# Substitutions in a Three-Helix Minibinder Against Nucleoside 2-Deoxyribosyltransferase

The target, nucleoside 2-deoxyribosyltransferase, is an enzyme that moves deoxyribose between nucleobases. The site considered here poses a mixed chemical problem. Its centre is a greasy strip of leucine, isoleucine, valine, proline and phenylalanine side chains, which rewards close, water-excluding contact. Around that strip stand acidic and basic residues, together with polar groups that lose their bonds to water when covered. A binder must therefore be oily in the middle and correctly charged at the edges.

Structures and binding outcomes alike were computed, the latter estimated from predicted interface scores; nothing was measured.

Target sequence: MNHIRAPHTYPTNKPIVFLAGSIEMGSAHPWQDDVATALANLDVTILNPRREHWDSSWKQSASHEKFHEQVSWELAGQESADLILFYFDPATKSPISLLELGLFHTKRVLVCCPQGFWRRGNIEMVCERYRIPLFEHLDDMLTEGKRACTAPSTPQQ

Starting binder sequence: MESLMEALRPYFRAARRKPGSRESRQRLEGVSFFGRQLEELARDGLSPFEARRLEIILKEAAEREAR

A model of the two together, with the target as the first chain:
Amino acid sequence: MNHIRAPHTYPTNKPIVFLAGSIEMGSAHPWQDDVATALANLDVTILNPRREHWDSSWKQSASHEKFHEQVSWELAGQESADLILFYFDPATKSPISLLELGLFHTKRVLVCCPQGFWRRGNIEMVCERYRIPLFEHLDDMLTEGKRACTAPSTPQQ
Amino acid sequence: MESLMEALRPYFRAARRKPGSRESRQRLEGVSFFGRQLEELARDGLSPFEARRLEIILKEAAEREAR
């Protein structure tokens, strides 16, 4: 398992799993680490948009280059992904992740949205409409995620 | 961002420009579905960081649709 964090480049010769969802600049629960642990024995590349280090200057003066670098990395990663895992932390609003679900629901997607997320009703409707597996608990999504990574992926258009 | 709909307009225009592929239509539907929820959040006050990221994402998504 290759665990690749933004903004690092990555190989495309293995199945790619993108971790979409709540980051809150590093202050939210690091669910991405739980996913990496759960998938550790699989021959996959994990794309994690959560950087190792959040620099306070990033908040203070946020250069156009850093914003573009992060956004371009996230969009390219989701476009390249064979599987996208979404986690909607109930402690967050996650406007970026909501938009990304709208943009990328045509990919192979699994969604975890615990009770209490402010737009859980909207998540439920989207997942029902587009037949996206929806989970209340991260462990249940990870069980299905492991199964998805051990089966041949279907290319998305 | 003054209005989420103004930030979404380049994306909608790009997604409608070509004969609609099924995938482009489905992406347009997905984005439109969340548009009201994101507009509501923008009225309540997105951080400048969040607003700027949303604008950049929508611009790049529009460019990808135009390809």
């Amino acid at each position: 398992m290759n665990h690749i964090r933004a903004p690092h480049t990555y190989p495309t010769n293995k199945p790619i799993v993108f971790l979409a969802g709540s980051i809150e600049m590093g202050s939210a629960h690091p669910w991405q680490d739980d996913v990496a642990t759960a998938l550790a024995n699989l021959d996959v590349t994990i794309l994690n948009p959560r950087r190792e280090h959040w620099d306070s200057s990033w908040k203070q003066s946020a250069s156009h280059e850093k914003f573009h670098e992060q956004v371009s990395w996230e969009l390219a990663g989701q476009e390249s992904a064979d599987l996208i895992l979404f986690y909607f932390d109930p402690a967050t609003k996650s406007p970026i992740s909501l938009l990304e679900l709208g943009l990328f629901h045509t990919k192979r997607v699994l969604v975890c949205c615990p009770q209490g997320f402010w737009r859980r009703g909207n998540i439920e409707m989207v997942c029902e409409r587009y037949r996206i597996p929806l989970f209340e608990h991260l462990d249940d999504m990870l069980t299905e995620g492991k199964r998805a990574c051990t089966a041949p992926s279907t290319p998305q258009q | 961002m003054e209005s989420l709909m103004e930030a979404l307009r380049p994306y909608f225009r790009a997604a409608r420009r070509k004969p609609g592929s099924r995938e482009s239509r489905q992406r347009l539907e997905g984005v439109s579905f969340f548009g009201r929820q994101l507009e509501e959040l923008a009225r309540d006050g997105l951080s400048p960081f969040e607003a700027r990221r949303l604008e950049i994402i929508l611009k790049e998504a529009a460019e990808r649709e135009a390809r």

The binder was a 67-residue minibinder of three helices, and its second and third helices supplied most of the contacts. In helix 2, Val31, Phe34 and Leu38 lay against the target's Leu98, Leu99 and Leu103, while Glu29 paired with the target's Arg129. In helix 3, Leu54, Ile56 and Ile57 covered the target's Ile96, Val71 and Phe67, and Arg53 formed a salt bridge with the target's Glu74. Each round below was compared with the baseline, meaning the best design up to that point, and a substitution was carried forward only if predicted binding improved.

## 1. Glu29Asp + Leu54Met

The first round changed one charged and one oily residue. Glu29, in helix 2, made a salt bridge with the target's Arg129 and a hydrogen bond to its Tyr130. Leu54, in helix 3, was packed against the target's Pro95, Ile96 and Leu99. The double variant was predicted to bind more weakly, and the baseline stayed as it was. Asp29 kept both of its polar contacts, whereas Met54 still met Pro95 and Ile96 but no longer Leu99. Binder residues Val31, Phe33 and Gln37 each lost a contact as well. The thinner oily contact may have contributed, but the two substitutions were not separated.

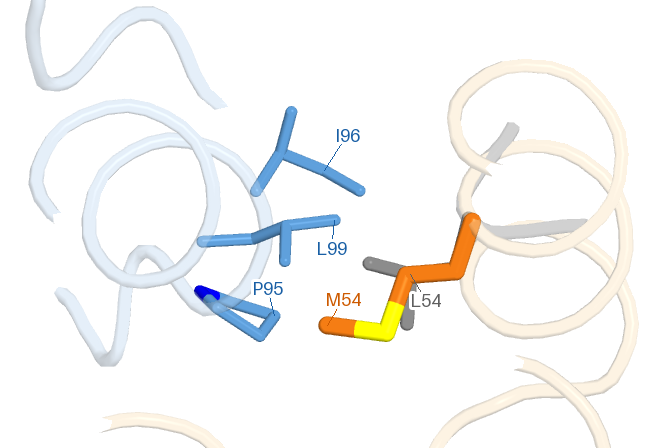
Close-up of Leu54Met with the target's Pro95, Ile96 and Leu99; the old side chain is gray, the new one orange and the target's residues blue. Each close-up shows one of several predicted models, with close polar atoms joined by dashes; the discussion ignores those that don't recur across predictions.

## 2. Val31Tyr

Val31 sat in the middle of helix 2, where its small branched side chain touched the target's Leu99 and Leu103. The substitution put a large aromatic ring with a hydroxyl group in its place. Predicted binding was far weaker, and Val31 was retained. The model could not place the variant on the site with confidence, so there were no new contacts to interpret. A plausible reading is that tyrosine was too bulky for the space valine had occupied beside the two leucines.

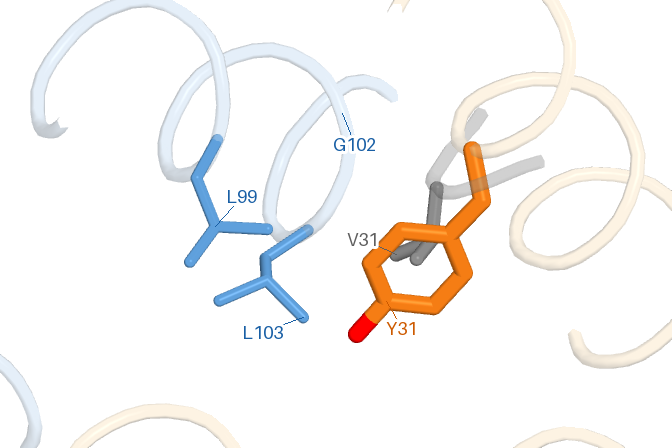
Close-up of Val31Tyr with the target's Leu99, Gly102 and Leu103.

## 3. Phe33Val

Phe33, also in helix 2, laid its aromatic ring against the target's Asn122, Met125 and Val126. Valine is oily too, but much smaller. The substitution was predicted to weaken binding, and it was not adopted. Val33 made only slight contact with Asn122 and Val126, and none with Met125. The likely reason is size: valine kept the oily character but could not cover the same surface.

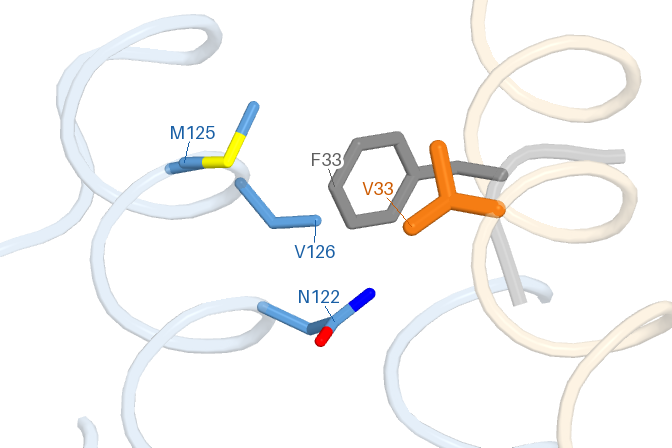
Close-up of Phe33Val with the target's Asn122, Met125 and Val126.

## 4. Gln26Arg + Leu38Ile

Two helix 2 positions changed together. Gln26 lay against the target's His105 and Thr106, and its backbone hydrogen-bonded to His105. Leu38 was packed on the target's Pro95 and Leu99. Predicted affinity was essentially unchanged, so the pair was not carried forward. Arg26 kept the backbone hydrogen bond and the contact with Thr106 but gave up its packing on His105. Ile38 held Leu99 and lost Pro95, which the binder's Glu50 also ceased to touch. The contacts show modest losses and no clear compensation, so they do not fully explain the level result.

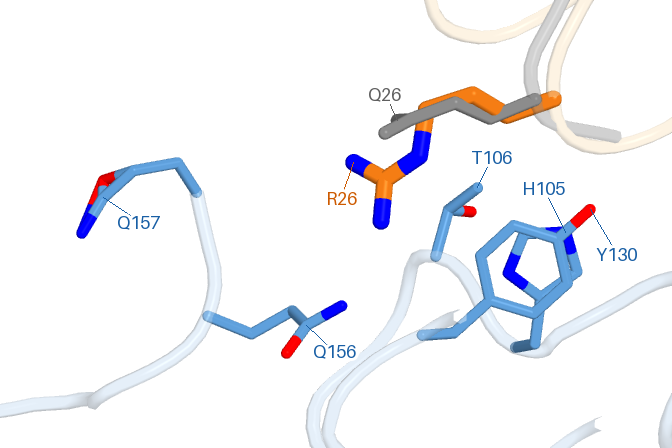
Close-up of Gln26Arg with nearby target residues, including His105, Thr106 and Tyr130.

## 5. Gln26Lys + Gly30Ala

Position 26 was changed again, this time to lysine, alongside a glycine one helical turn further on. Gln26 had the contacts described in the previous round; Gly30, having no side chain, made only marginal contact with the target's Gly102, His105 and Tyr130. This pair was predicted to bind more tightly and became the new baseline. Lys26 preserved every contact of the glutamine and added packing on Tyr130, while Ala30 settled against Gly102. Val31 gained contact with Gly102, although Leu38 lost Leu99. Alanine also generally favors a helix more than glycine does, which may have helped, but the round cannot divide the credit between the two substitutions.

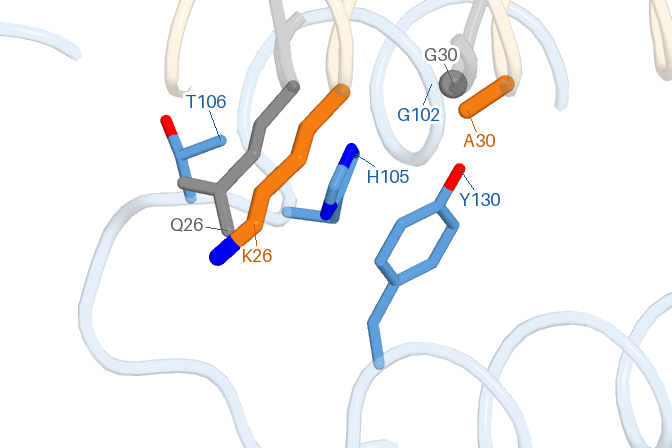
Close-up of Gln26Lys and Gly30Ala with the target's Gly102, His105, Thr106 and Tyr130.

## 6. Gln37Glu

Gln37, near the end of helix 2, packed on the target's Arg119 and Asn122 and hydrogen-bonded to both. Glutamate has nearly the same size and shape but carries a negative charge. Predicted binding was about the same, and glutamine stayed in the baseline. Glu37 retained the packing and the hydrogen bond to Asn122, and it met Arg119 through a salt bridge. The charge pair probably did little more than replace the hydrogen bond already there.

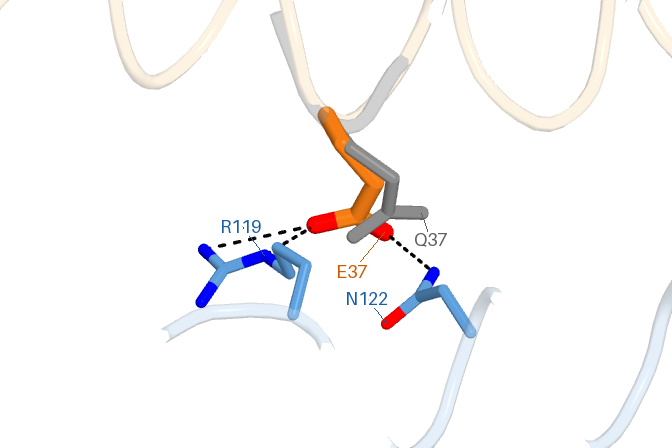
Close-up of Gln37Glu with the target's Arg119 and Asn122.

## 7. Gln37Pro + Phe49Glu

The same glutamine was next replaced by proline, while Phe49, at the start of the binder's third helix, became glutamate. Phe49 had been packed on the target's Met25, Trp58 and Phe67. Predicted affinity decreased sharply, and neither substitution was kept. Pro37 touched Trp118 and Arg119 but lost both hydrogen bonds, and Glu49 kept only Phe67. Further along helix 2, Lys26 lost its backbone hydrogen bond to His105. Proline commonly disrupts helices, and a charged group is a poor substitute for an aromatic ring on an oily surface; either could account for the drop, and the round does not say which did.

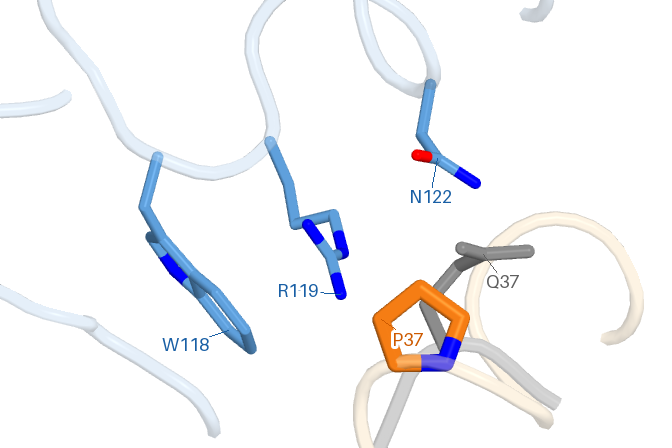
Close-up of Gln37Pro with the target's Trp118, Arg119 and Asn122.

## 8. Gln37Asp

Here Gln37, with its hydrogen bonds to the target's Arg119 and Asn122, gave way to aspartate. Aspartate has the same charge as the glutamate tried earlier, on a side chain one carbon shorter. The variant was predicted to bind far more weakly, and the baseline did not move. No trustworthy placement on the target emerged, so its contacts cannot be described. Since glutamate had been tolerated here, negative charge alone is unlikely to be the fault; insufficient reach is the more probable one.

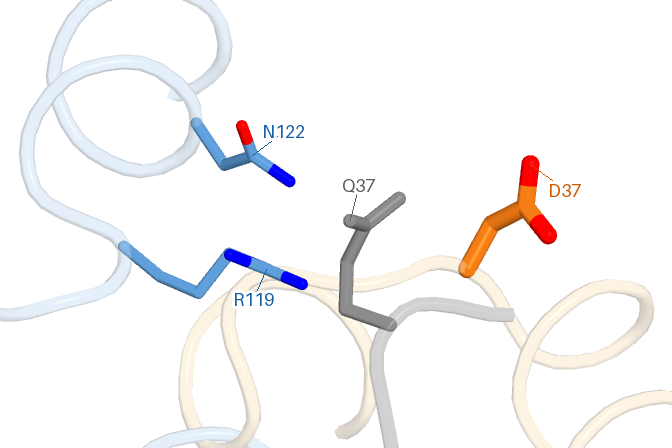
Close-up of Gln37Asp, laid onto the earlier design's pose, with the target's Arg119 and Asn122.

## 9. Arg27Tyr + Leu54Ile

Arg27, in helix 2, rested against the target's Leu103, and Leu54, in helix 3, against Pro95, Ile96 and Leu99. The first became an aromatic residue; the second kept its size and oiliness but took on a differently branched shape. Predicted binding was much weaker, and both original residues were retained. Once more the model offered no dependable pose. The result therefore shows only that the combination was unfavorable, without assigning the loss to either position.

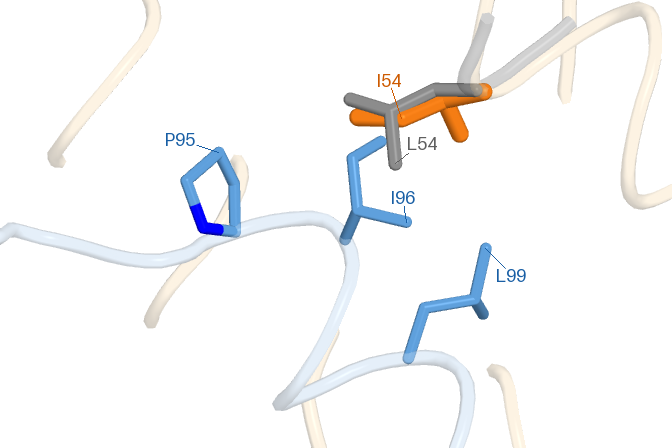
Close-up of Leu54Ile with the target's Pro95, Ile96 and Leu99.

## 10. Ile56Val

Ile56, in helix 3, was packed on the target's Phe67, His68 and Val71. Valine is the same kind of side chain with one carbon fewer. The substitution left predicted affinity roughly where it was, and isoleucine remained. Val56 touched the same three residues, while Glu50 lost its contact with Pro95. The conserved oily, branched shape probably explains why so little changed.

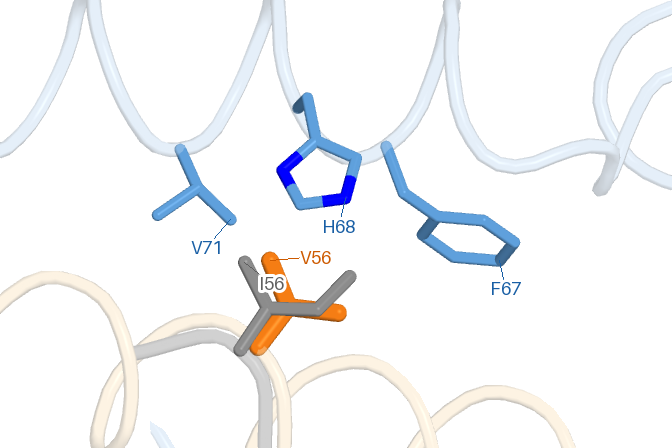
Close-up of Ile56Val with the target's Phe67, His68 and Val71.

## 11. Pro19Glu

Pro19 lay in the loop joining helices 1 and 2 and had no steady contact with the target. Glutamate was introduced there. The variant was predicted to bind more tightly, and it became the baseline. Glu19 did not touch the target either. Elsewhere, Phe34 gained Asn122, Leu38 gained Leu98, and the backbone of Gln37 hydrogen-bonded to Arg119; against this, Val31 lost Leu99, Leu41 lost Lys93, and Glu40 lost its salt bridge with Arg119. These mixed changes do not explain the improvement.

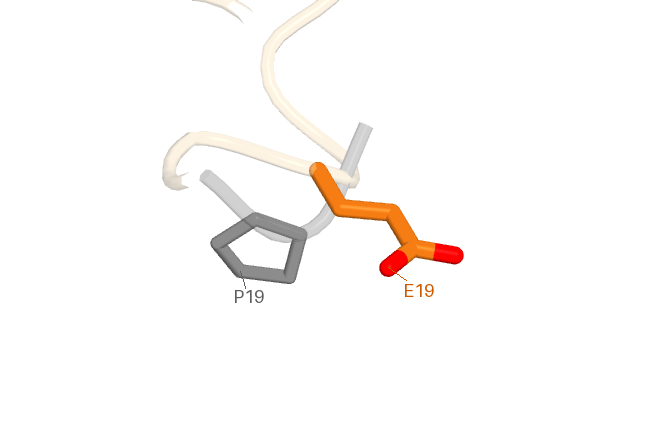
Close-up of Pro19Glu, where no target residue is close enough to be drawn.

## 12. Gln37Asn

In the updated baseline, the side chain of Gln37 hydrogen-bonded to the target's Asn122 and packed on it, while its backbone bonded to Arg119. Asparagine carries the same amide group on a shorter side chain. Predicted binding was weaker, and Gln37 was kept. Asn37 still hydrogen-bonded to Asn122 and packed on Arg119, but the backbone hydrogen bond was gone, and Leu38 lost Leu99 and Trp118. The salt bridge between Glu40 and Arg119 returned without making up the difference. As with aspartate, the shorter side chain seems the likeliest weakness.

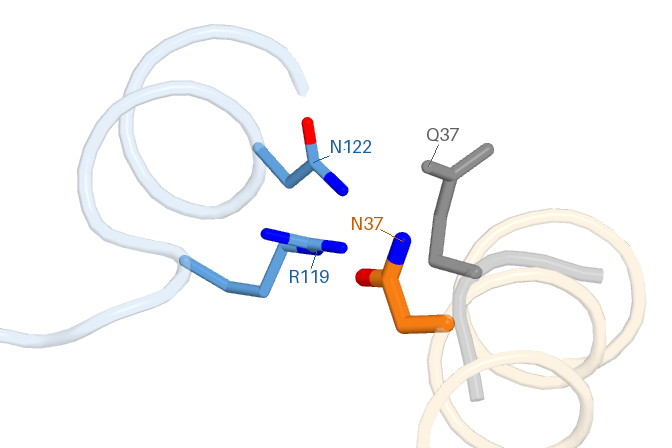
Close-up of Gln37Asn with the target's Arg119 and Asn122.

## 13. Ile56Met + Arg64Met

Both substitutions fell in helix 3. Ile56 covered the target's Phe67, His68 and Val71; Arg64 packed on Leu75, Ala76 and Glu79 and formed a salt bridge with Glu79. The double variant was predicted to bind more weakly and was set aside. Met56 exchanged His68 for His64, and Met64 kept contact with Leu75 and Glu79 only. Methionine has no charge to offer Glu79, so the lost salt bridge is a reasonable suspect, though the contribution of position 56 remains unresolved.

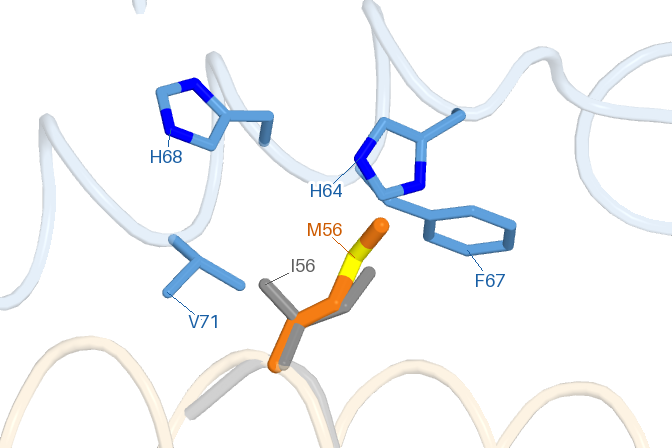
Close-up of Ile56Met with the target's His64, Phe67, His68 and Val71.

## 14. Leu54Gln

By this stage Leu54 was packed chiefly on the target's Ile96. Glutamine, similar in length but polar, was tested alone. Predicted affinity decreased by a large margin, and leucine stayed. The variant could not be positioned with confidence, leaving no contacts to compare. The probable reason is that glutamine brought a polar amide to an oily patch.

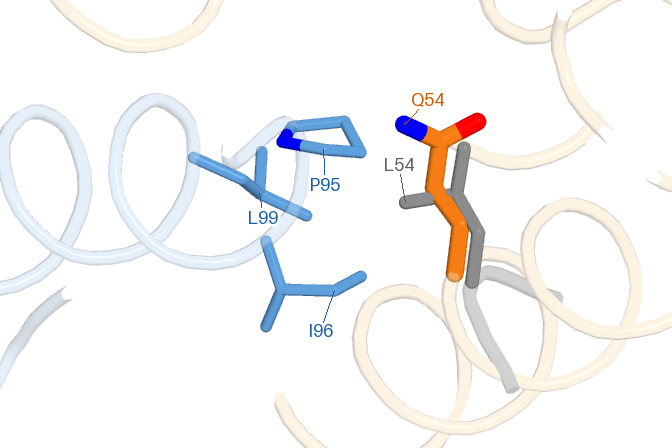
Close-up of Leu54Gln with the target's Pro95, Ile96 and Leu99.

## 15. Ile57Trp

Ile57, in helix 3, touched the target's Val71 and Ile96. Tryptophan replaced it with a much larger aromatic side chain that can also form a hydrogen bond. This was predicted to strengthen binding, and the variant became the baseline. Trp57 held both earlier contacts, reached Leu75, Leu99, Glu100 and Leu103 as well, and hydrogen-bonded to Glu100. Losses elsewhere were small: Ala61 left Leu103, and Arg64 no longer packed on Glu79. The broader oily contact most likely drove the gain.

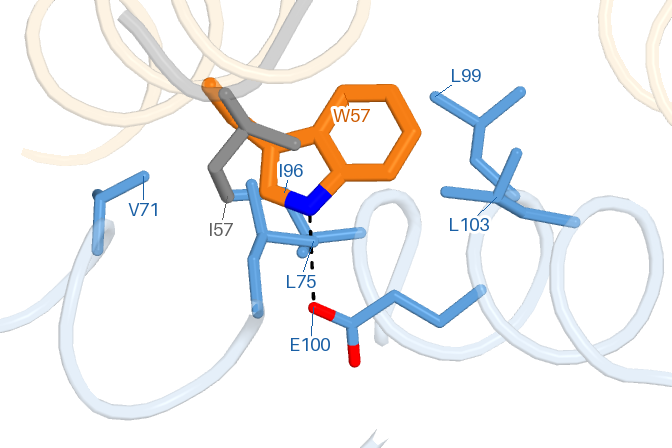
Close-up of Ile57Trp with the target's Val71, Leu75, Ile96, Leu99, Glu100 and Leu103.

## 16. Trp57Arg

The new tryptophan, with its wide contact surface and its hydrogen bond to the target's Glu100, was then replaced by arginine, a long side chain with a positive charge. Predicted binding was far weaker, and Trp57 was retained. Arg57 formed salt bridges with Glu74 and Glu100 and still touched Val71, Leu75 and Ile96, but Leu99 and Leu103 were uncovered. Arg52 also lost its hydrogen bond to the backbone of Ala62. The new charge pairs apparently did not repay the loss of aromatic, oily cover.

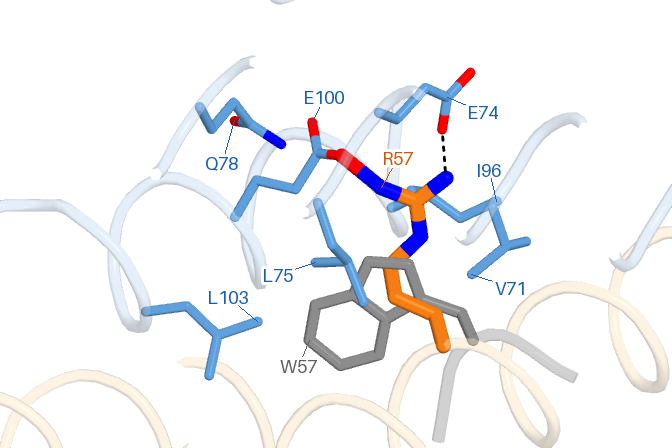
Close-up of Trp57Arg with nearby target residues, including Val71, Glu74, Leu75, Ile96, Glu100 and Leu103.

## The resulting design

The best design was the one from round 15, carrying Pro19Glu, Gln26Lys, Gly30Ala and Ile57Trp. It was predicted to bind far more tightly than the starting design, with a confidently modelled interface. One blemish remained: the binder's Glu50 lay close to the target's Glu24, which has the same charge.

Final binder sequence: MESLMEALRPYFRAARRKEGSRESRKRLEAVSFFGRQLEELARDGLSPFEARRLEIWLKEAAEREAR

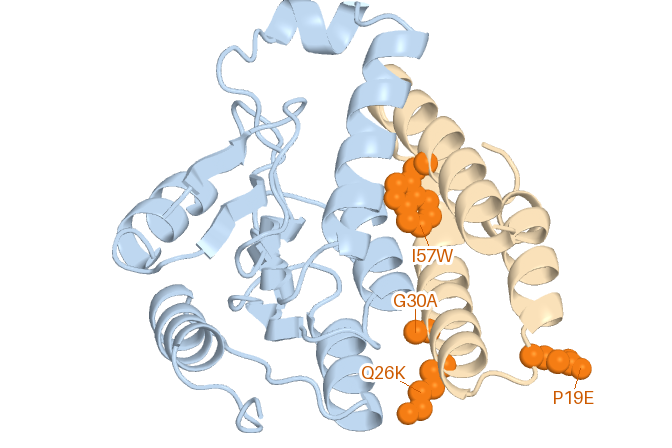
The whole final complex, with the target in pale blue, the binder in pale orange, and the side chains that differ from the start as orange spheres.

## What this target wants from a binder

The predictions favor an oily core on helices 2 and 3. Position 57 gave the clearest lesson: a broad aromatic residue suited the strip from Val71 to Leu103, and arginine did not replace it despite its salt bridges. Position 54 favored leucine; glutamine failed there by itself, while methionine and isoleucine appeared only in unfavorable pairs. Position 33 called for the full size of phenylalanine, position 31 for something smaller than tyrosine, and position 56 for a branched oily residue, either isoleucine or valine.

At the rim, reach and charge both mattered. Position 37 favored a long polar side chain: glutamine and glutamate were predicted to be about equal, whereas aspartate and asparagine fell short and proline failed in a pair. Keeping Glu29 opposite Arg129, Arg53 opposite Glu74 and Arg64 opposite Glu79 is sensible, though none of the three was tested alone. Lysine at position 26 and alanine at position 30 worked as a pair, so their separate merits are unknown. Glutamate at position 19 helped for reasons the contacts do not reveal.

What the predictions advise against is polar or charged replacement within the oily centre, undersized side chains where a wide surface must be covered, and excess bulk beside Leu99 and Leu103 at position 31.